The target is a bacterial dipeptidyl-peptidase SH3 domain-containing protein from Sphingomonadaceae, with the sequence: MALDPRTHAARRDLADIRLAEYVFAPHYVEPLARIVLRDGVLRESPAADAAIVTHVKAGEAFDLLDTVGETMWGIATQQGLVGYIKAEAIGAGPQEAQA

The starting binder is a nanobody of 125 residues, numbered consecutively rather than by an antibody scheme: QVQLQESGGGTVQPGGSLKLSCSAAPELAPRIRQEGWFRQAPGQEREFVAGINRYSRLKYYADSVKGRFTISRDNAMNAVYLQMNSVKAEDTAVYYCAAGDGAVIPTGDEDFKYWGQGTQVTVSS

The two are predicted to dock like this:
């Protein structure tokens, strides 16, 4: 319940299914592996002026958890940080085994 | 005539497994961006069970089914599935396949435009 939203992917409405033992949420999502296509920023909320959690670089891994308008909510896994990033900065993951 | 067709319903013992299927008509399939399963027990409101977004490929589950049910999709067959494991008496309901053209989290039935007729799942000892 008292998990830091910048390090543990849990919102009021949705949580990473891997947190199911630790938090209640009405819905849970299975993460999908993606990559960062270009340098960008991870923010605390979907708003364009939301506070920056961290900077990410092209090639970093990103666990996608949700799409919110033009942003994606997820985990910059190499940094262990959670936030929102522009959807255009996120591409297919390393396991694009089928189309 | 029928745009979405469920199958696979039936009677299953508590702790057992059942797999539901939903097929989309060929003319509907290109317009679908999200698919979901809802259920309704007698005297209760229809509730979200699981959903999948075709664009992001993200899969979502209601708290009541997390860890027990799995949604999946077969793109070649234009089919979506609900694998029900470790079923409980409270899973007894009519299960509806639903589809929509939106890009938001499929959490409410107002987010879905197309609905199947429903298939009965009964969990009984």
């Amino acid at each position: 319940m008292a998990l830091d939203p910048r390090t543990h992917a849990a919102r009021r409405d949705l949580a990473d299914i891997r947190l199911a033992e630790y938090v209640f949420a009405p819905h849970y999502v299975e993460p999908l592996a993606r990559i960062v296509l270009r340098d960008g920023v991870l923010r605390e909320s979907p708003a364009a002026d939301a506070a920056i959690v961290t900077h990410v670089k092209a090639g970093e891994a990103f666990d996608l958890l949700d799409t919110v308008g033009e942003t994606m909510w997820g985990i910059a896994t190499q940094q262990g940080l959670v936030g929102y990033i522009k959807a255009e900065a996120i591409g297919a993951g390393p396991q694009e085994a089928q189309a | 005539q029928v745009q979405l067709q469920e199958s696979g319903g039936g009677t299953v013992q508590p702790g057992g497994s059942l797999k539901l299927s939903c097929s989309a008509a060929p003319e509907l399939a290109p317009r679908i961006r999200q698919e979901g399963w809802f259920r309704q027990a007698p005297g209760q409101e229809r509730e979200f069970v699981a959903g999948i977004n075709r664009y992001s490929r993200l899969k979502y589950y209601a708290d009541s089914v997390k860890g027990r049910f799995t949604i999946s999709r077969d793109n070649a067959m234009n089919a979506v599935y609900l694998q029900m494991n470790s079923v409980k008496a409270e899973d007894t309901a009519v299960y509806y396949c639903a589809a929509g053209d939106g890009a938001v989290i499929p959490t409410g039935d107002e987010d879905f435009k197309y609905w199947g007729q429903g298939t009965q799942v009964t969990v009984s000892s």

The site considered here is built mainly from strands of the target. These present the nonpolar Leu14, Val29, Leu32, Leu64 and Leu65 alongside His27, Tyr28, Arg34, Asp66 and Thr67. Loops add Phe24 to Pro26 and Glu30, and a helical stretch adds Ile17 and Ala20. All structures and binding effects described here come from computation, not measurement. Each mutant is made from the best design so far, the incumbent, and compared with it. The first incumbent is the starting nanobody, which cannot be placed on the target with confidence.

Val104→Gln + Lys113→Gly is predicted to impair binding. The pair makes one CDR3 side chain polar and removes a positive charge from the same loop. Neither design has a reliable position on the target, so no contact can account for the difference.

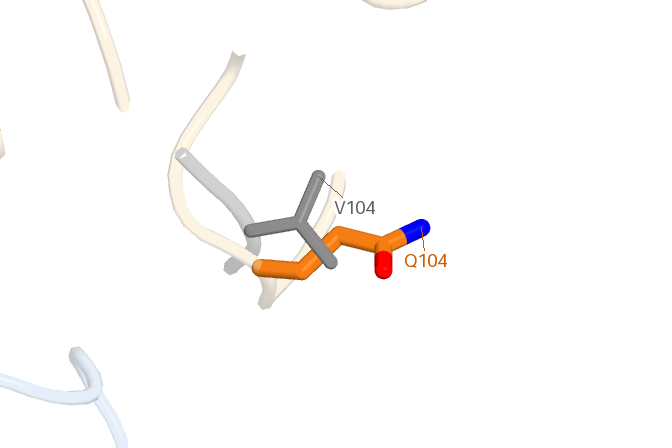
Val104→Gln, with no target residue near enough to draw; in the close-ups, old side chains are gray, new ones orange and target residues blue. These views use one predicted model apiece and draw its polar contacts as dashes; some don't hold up in repeat predictions, and the text doesn't count them.

Taken as a pair, Ser56→His + Thr107→Met appears to disfavor predicted binding. Small hydroxyl side chains in CDR2 and CDR3 give way to larger ones, but the complex remains undefined and offers no explanation.

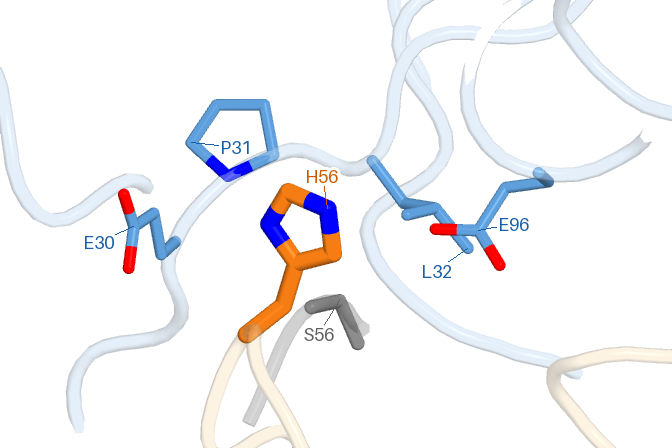
Ser56→His, with the old binder laid onto the mutant's pose, near target Glu30, Pro31, Leu32 and Glu96.

According to the structural model, Ser56→Asn + Arg57→Asn decreases binding to the target. CDR2 gains neighboring amides and loses a charge, again without settling into a trustworthy binding mode.

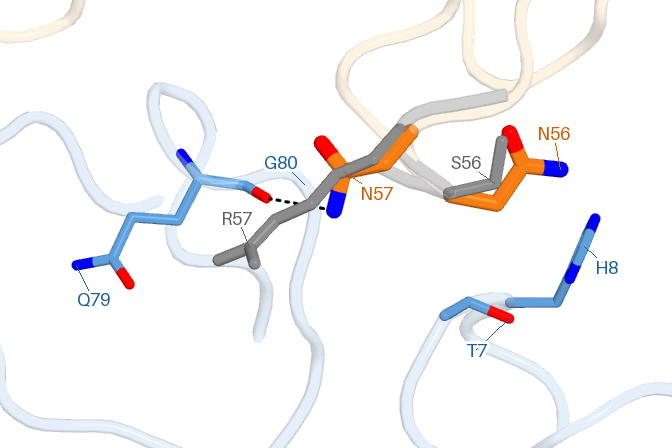
Ser56→Asn + Arg57→Asn, with the old binder laid onto the mutant's pose, near target Thr7, His8, Gln79 and Gly80.

Set against the incumbent, Lys59→Tyr is predicted to bind less well. An aromatic ring at this CDR2 position leaves the placement as uncertain as the lysine did, and the starting sequence is retained.

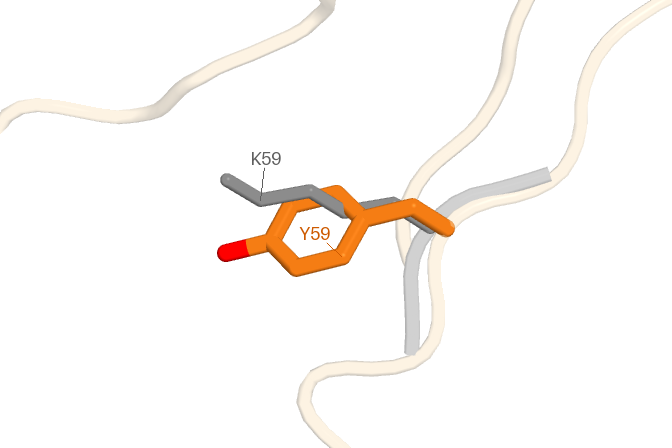
Lys59→Tyr, with the old binder laid onto the mutant's pose and no target residue near enough to draw.

The Tyr55→Glu + Arg57→Gly mutant is predicted to be a far stronger binder than the incumbent, and replaces it. A defined complex now emerges, although the new CDR2 residues touch little of the target. Glu55 has no persistent partner, and Gly57 only grazes target Leu32. Between them, binder Ser56 makes a hydrogen bond involving the backbone with target Arg34. Removing bulk and positive charge may let the loop approach this arginine, and glycine may allow a backbone turn that other residues resist. The separate shares of the two mutations are unknown.

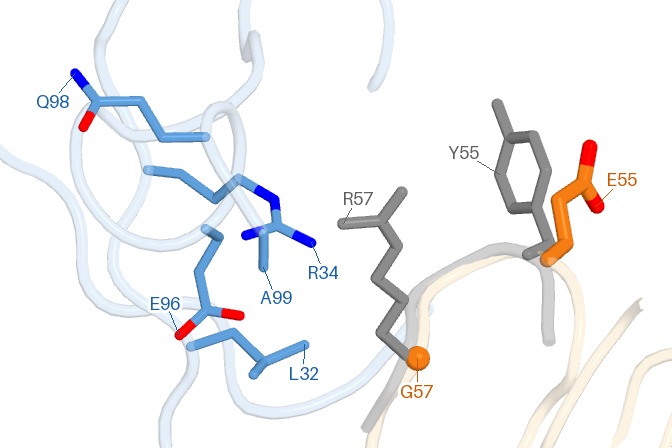
Tyr55→Glu + Arg57→Gly, with target Leu32, Arg34, Glu96, Gln98 and Ala99.

Ser56→Thr + Val104→Gln is predicted to improve binding. Thr56 preserves the hydrogen bond with target Arg34 and adds a contact with target Leu64, as suits a residue that is essentially serine with an extra methyl group. Binder Tyr61, in the framework, also comes to rest against target Glu30. Position 104 has no lasting contact as either valine or glutamine. Threonine is thus the more plausible contributor, though it is not tested alone. Both mutations are carried forward.

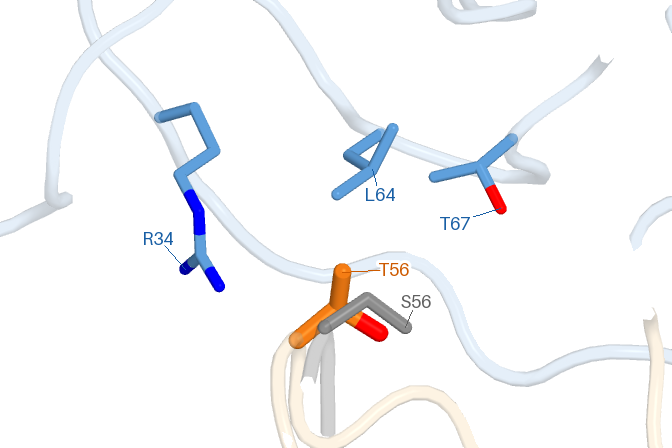
Ser56→Thr, with target Arg34, Leu64 and Thr67.

Taken together, Tyr60→Asp + Thr107→Tyr appears to disfavor predicted binding strongly. In the incumbent, Tyr60 of CDR2 lies against target Leu14 and Val29 and hydrogen-bonds to target Asp66, while Thr107 of CDR3 meets target His27. The mutant can no longer be placed reliably. Aspartate would offer little nonpolar surface and bring a negative charge toward Asp66, but crowding by Tyr107 could also be responsible.

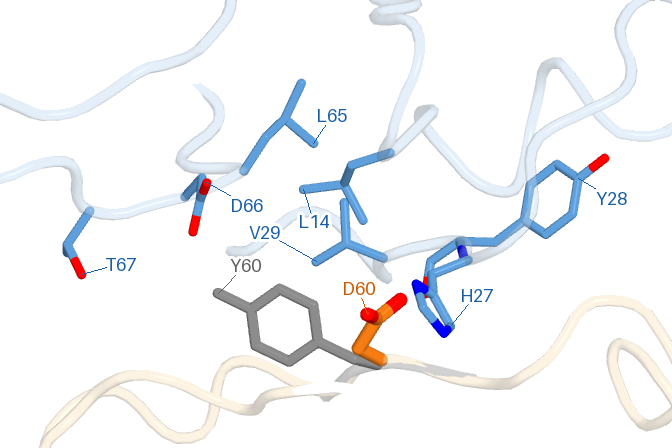
Tyr60→Asp, laid onto the incumbent's pose, with target Leu14, His27 to Val29 and Leu65 to Thr67.

According to the structural model, Ala103→Asp leaves binding essentially unaffected. This CDR3 residue only brushes target Thr67 before and after, and seems peripheral enough to carry a charge without cost or benefit. The incumbent keeps its alanine.

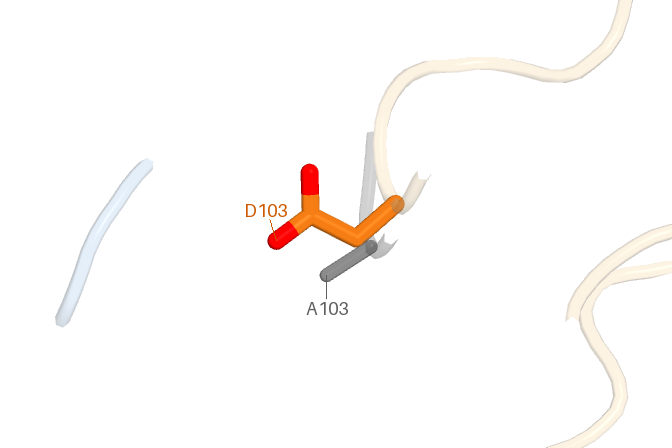
Ala103→Asp, with no target residue near enough to draw.

Compared with the incumbent, Thr56→Asp + Tyr60→Arg is predicted to be about equivalent. Asp56 retains the bond with target Arg34 and trades the Leu64 contact for a hydrogen bond to target Thr67. Arg60 still lies against target Leu14 and Val29, as its long aliphatic stem allows, and forms a salt bridge with target Asp66. It also comes close to the like charge of target Arg11. Elsewhere, binder Asp63 gains a hydrogen bond to target Tyr28, and binder Thr107 loses touch with target His27. The gains and losses seem to cancel, and neither mutation is adopted.

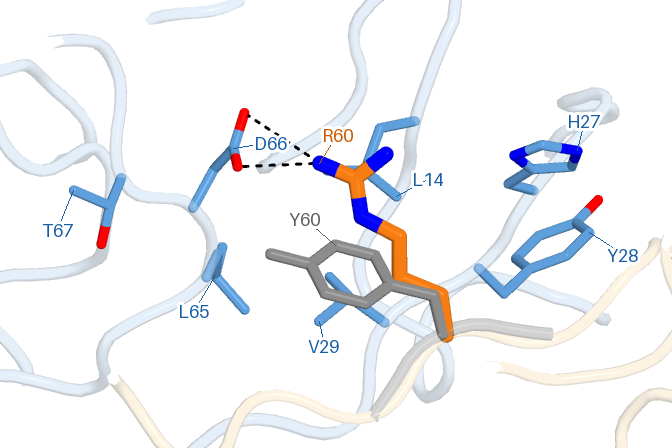
Tyr60→Arg, with target Leu14, His27 to Val29 and Leu65 to Thr67.

The Leu58→Ile + Ile105→Tyr mutant is expected to be a weaker binder than the incumbent. Leu58 of CDR2 nestles among target Val29, Leu32, Leu64, Leu65 and Asp66. Isoleucine, which branches closer to the backbone, keeps most of these neighbors but misses Val29. In CDR3, Ile105 rests on target Asp66, whereas Tyr105 reaches target Leu14 and His27 instead and hydrogen-bonds to the histidine. Binder Lys66 gains contact with target Ile17, but binder Thr56 parts from target Leu64. The new contacts apparently fail to compensate for a looser central fit, though either mutation could be the cause.

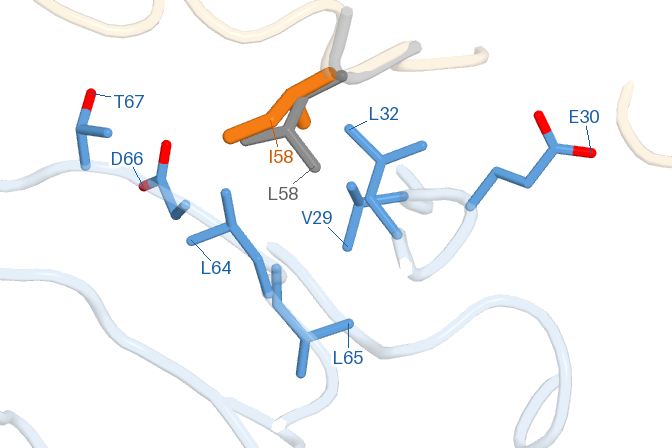
Leu58→Ile, with target Val29, Glu30, Leu32 and Leu64 to Thr67.

Arg31→Lys + Ala103→Asn is expected to make little or no difference to binding. Position 31, in CDR1, has no stable target partner with either basic residue. Asn103 skims target Thr67 just as alanine and aspartate do, further evidence of a tolerant edge. The incumbent is unchanged.

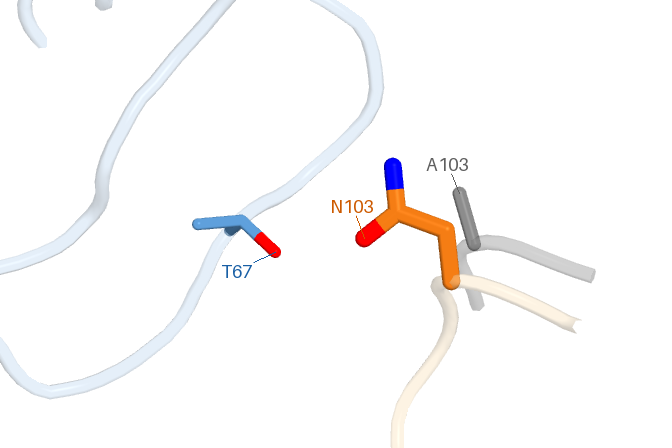
Ala103→Asn, with target Thr67.

Taken on its own, Leu58→Tyr appears to disfavor predicted binding severely. Where leucine sits snugly among target Val29, Leu32, Leu64, Leu65 and Asp66, tyrosine leaves the whole complex without a dependable arrangement. The likely reason is that a long, rigid ring with a polar tip does not fit a recess that suits a compact aliphatic group.

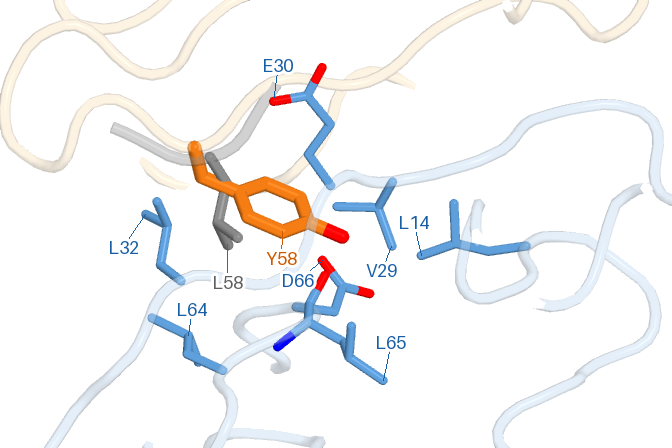
Leu58→Tyr, laid onto the incumbent's pose, with target Leu14, Val29, Glu30, Leu32 and Leu64 to Asp66.

According to the structural model, Gly57→Val greatly decreases binding to the target. Glycine makes only glancing contact with target Leu32, and valine does the same with Leu32 and Arg34, so the contacts do not explain the loss. A branched side chain may restrict the shape of CDR2 or hinder its approach. This would agree with the absence of a defined complex in the earlier designs bearing arginine or asparagine here.

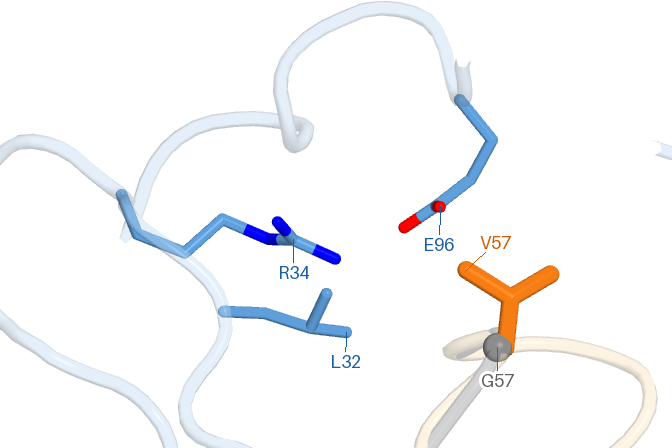
Gly57→Val, with target Leu32, Arg34 and Glu96.

Relative to the incumbent, Asn53→Tyr + Tyr60→Gly is predicted to bind far less well, and its position on the target becomes uncertain. Asn53 of CDR2 had only a marginal contact with target Thr67. Glycine at position 60 can neither cover target Leu14 and Val29 nor supply a side-chain hydrogen bond to target Asp66. That seems the likelier cause, although the added bulk at position 53 cannot be excluded.

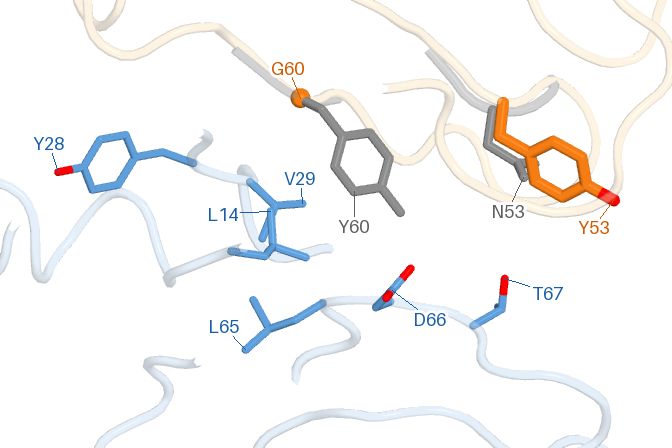
Asn53→Tyr + Tyr60→Gly, with target Leu14, Tyr28, Val29 and Leu65 to Thr67.

The Ile105→Thr mutant is predicted to be a stronger binder than the incumbent, and takes its place. Isoleucine offers target Asp66 only hydrocarbon. Threonine, similarly branched, maintains the contact and adds a hydrogen bond, while binder Tyr60 now also lies against Asp66. The gain belongs to this single mutation, and probably reflects giving a carboxylate at the interface a polar partner.

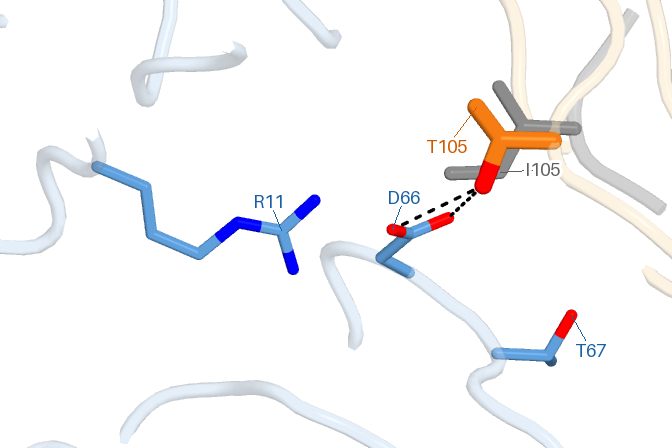
Ile105→Thr, with target Arg11, Asp66 and Thr67.

Leu58→Asn + Tyr60→Leu is predicted to impair binding by a wide margin. Asn58 stays against target Val29 and Leu32 and hydrogen-bonds to the backbone of target Glu30 and Leu64, but gives up leucine's close fit with Leu64, Leu65 and Asp66. Leu60 still covers target Leu14 and Val29, yet loses both the contact and the hydrogen bond with Asp66. Putting a polar group in the nonpolar recess while withdrawing a donor from the carboxylate plausibly costs more than the new bonds return. Neither mutation is kept.

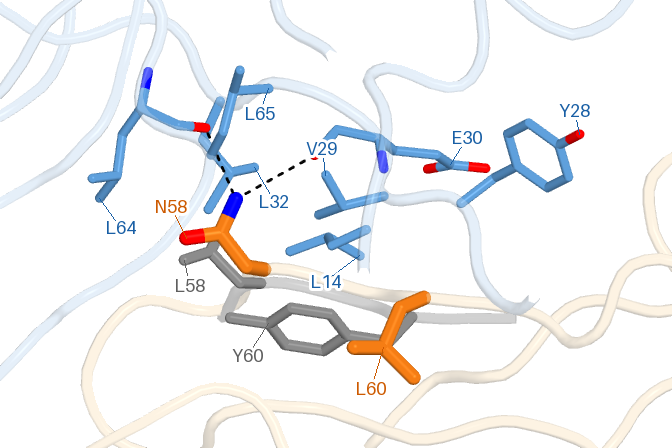
Leu58→Asn + Tyr60→Leu, with target Leu14, Tyr28 to Glu30, Leu32, Leu64 and Leu65.

The best design overall carries Tyr55→Glu + Ser56→Thr + Arg57→Gly + Val104→Gln + Ile105→Thr. It has a confidently modelled interface and is predicted to bind far better than the starting nanobody. Its sequence is: QVQLQESGGGTVQPGGSLKLSCSAAPELAPRIRQEGWFRQAPGQEREFVAGINRETGLKYYADSVKGRFTISRDNAMNAVYLQMNSVKAEDTAVYYCAAGDGAQTPTGDEDFKYWGQGTQVTVSS

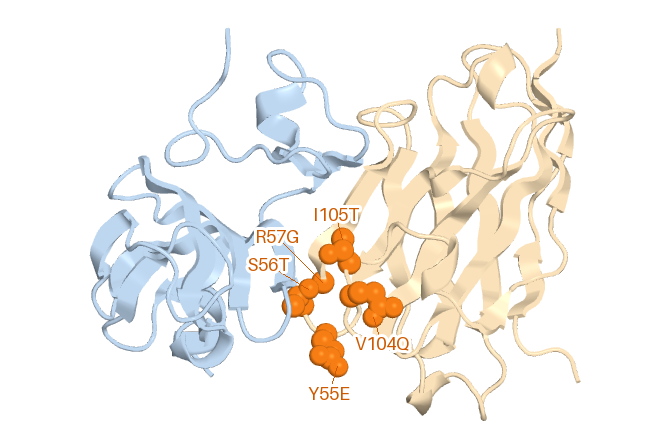
The final complex, with the target pale blue, the binder pale orange and the side chains that differ from the start as orange spheres.

The predictions favor an interface carried by CDR2 and the adjoining framework. Binder Lys59, Tyr61 and Asp63 make backbone-to-backbone hydrogen bonds with target Glu30, Tyr28 and Pro26, respectively. Binder Asp63 also leans on target Phe24 and Tyr28, binder Lys66 on target Ala20 and Tyr28, and binder Phe48 and Thr107 on target His27.

Within this arrangement, the models prefer leucine at binder position 58 for the nonpolar recess, glycine at 57, and a small residue such as threonine at 56 beside target Arg34 and Leu64. Position 60 is best served by a side chain that both covers target Leu14 and Val29 and donates a hydrogen bond to target Asp66. Tyrosine does this, and arginine is tolerated in combination with Asp56. Threonine at 105 supplies a further donor to the same carboxylate, while positions 31 and 103 accept the substitutions tried. The predictions argue against valine at 57 and tyrosine at 58. Less certainly, because these mutations came in pairs, they also discourage isoleucine or asparagine at 58, tyrosine at 105, and any residue at 60 that leaves target Asp66 without its hydrogen bond.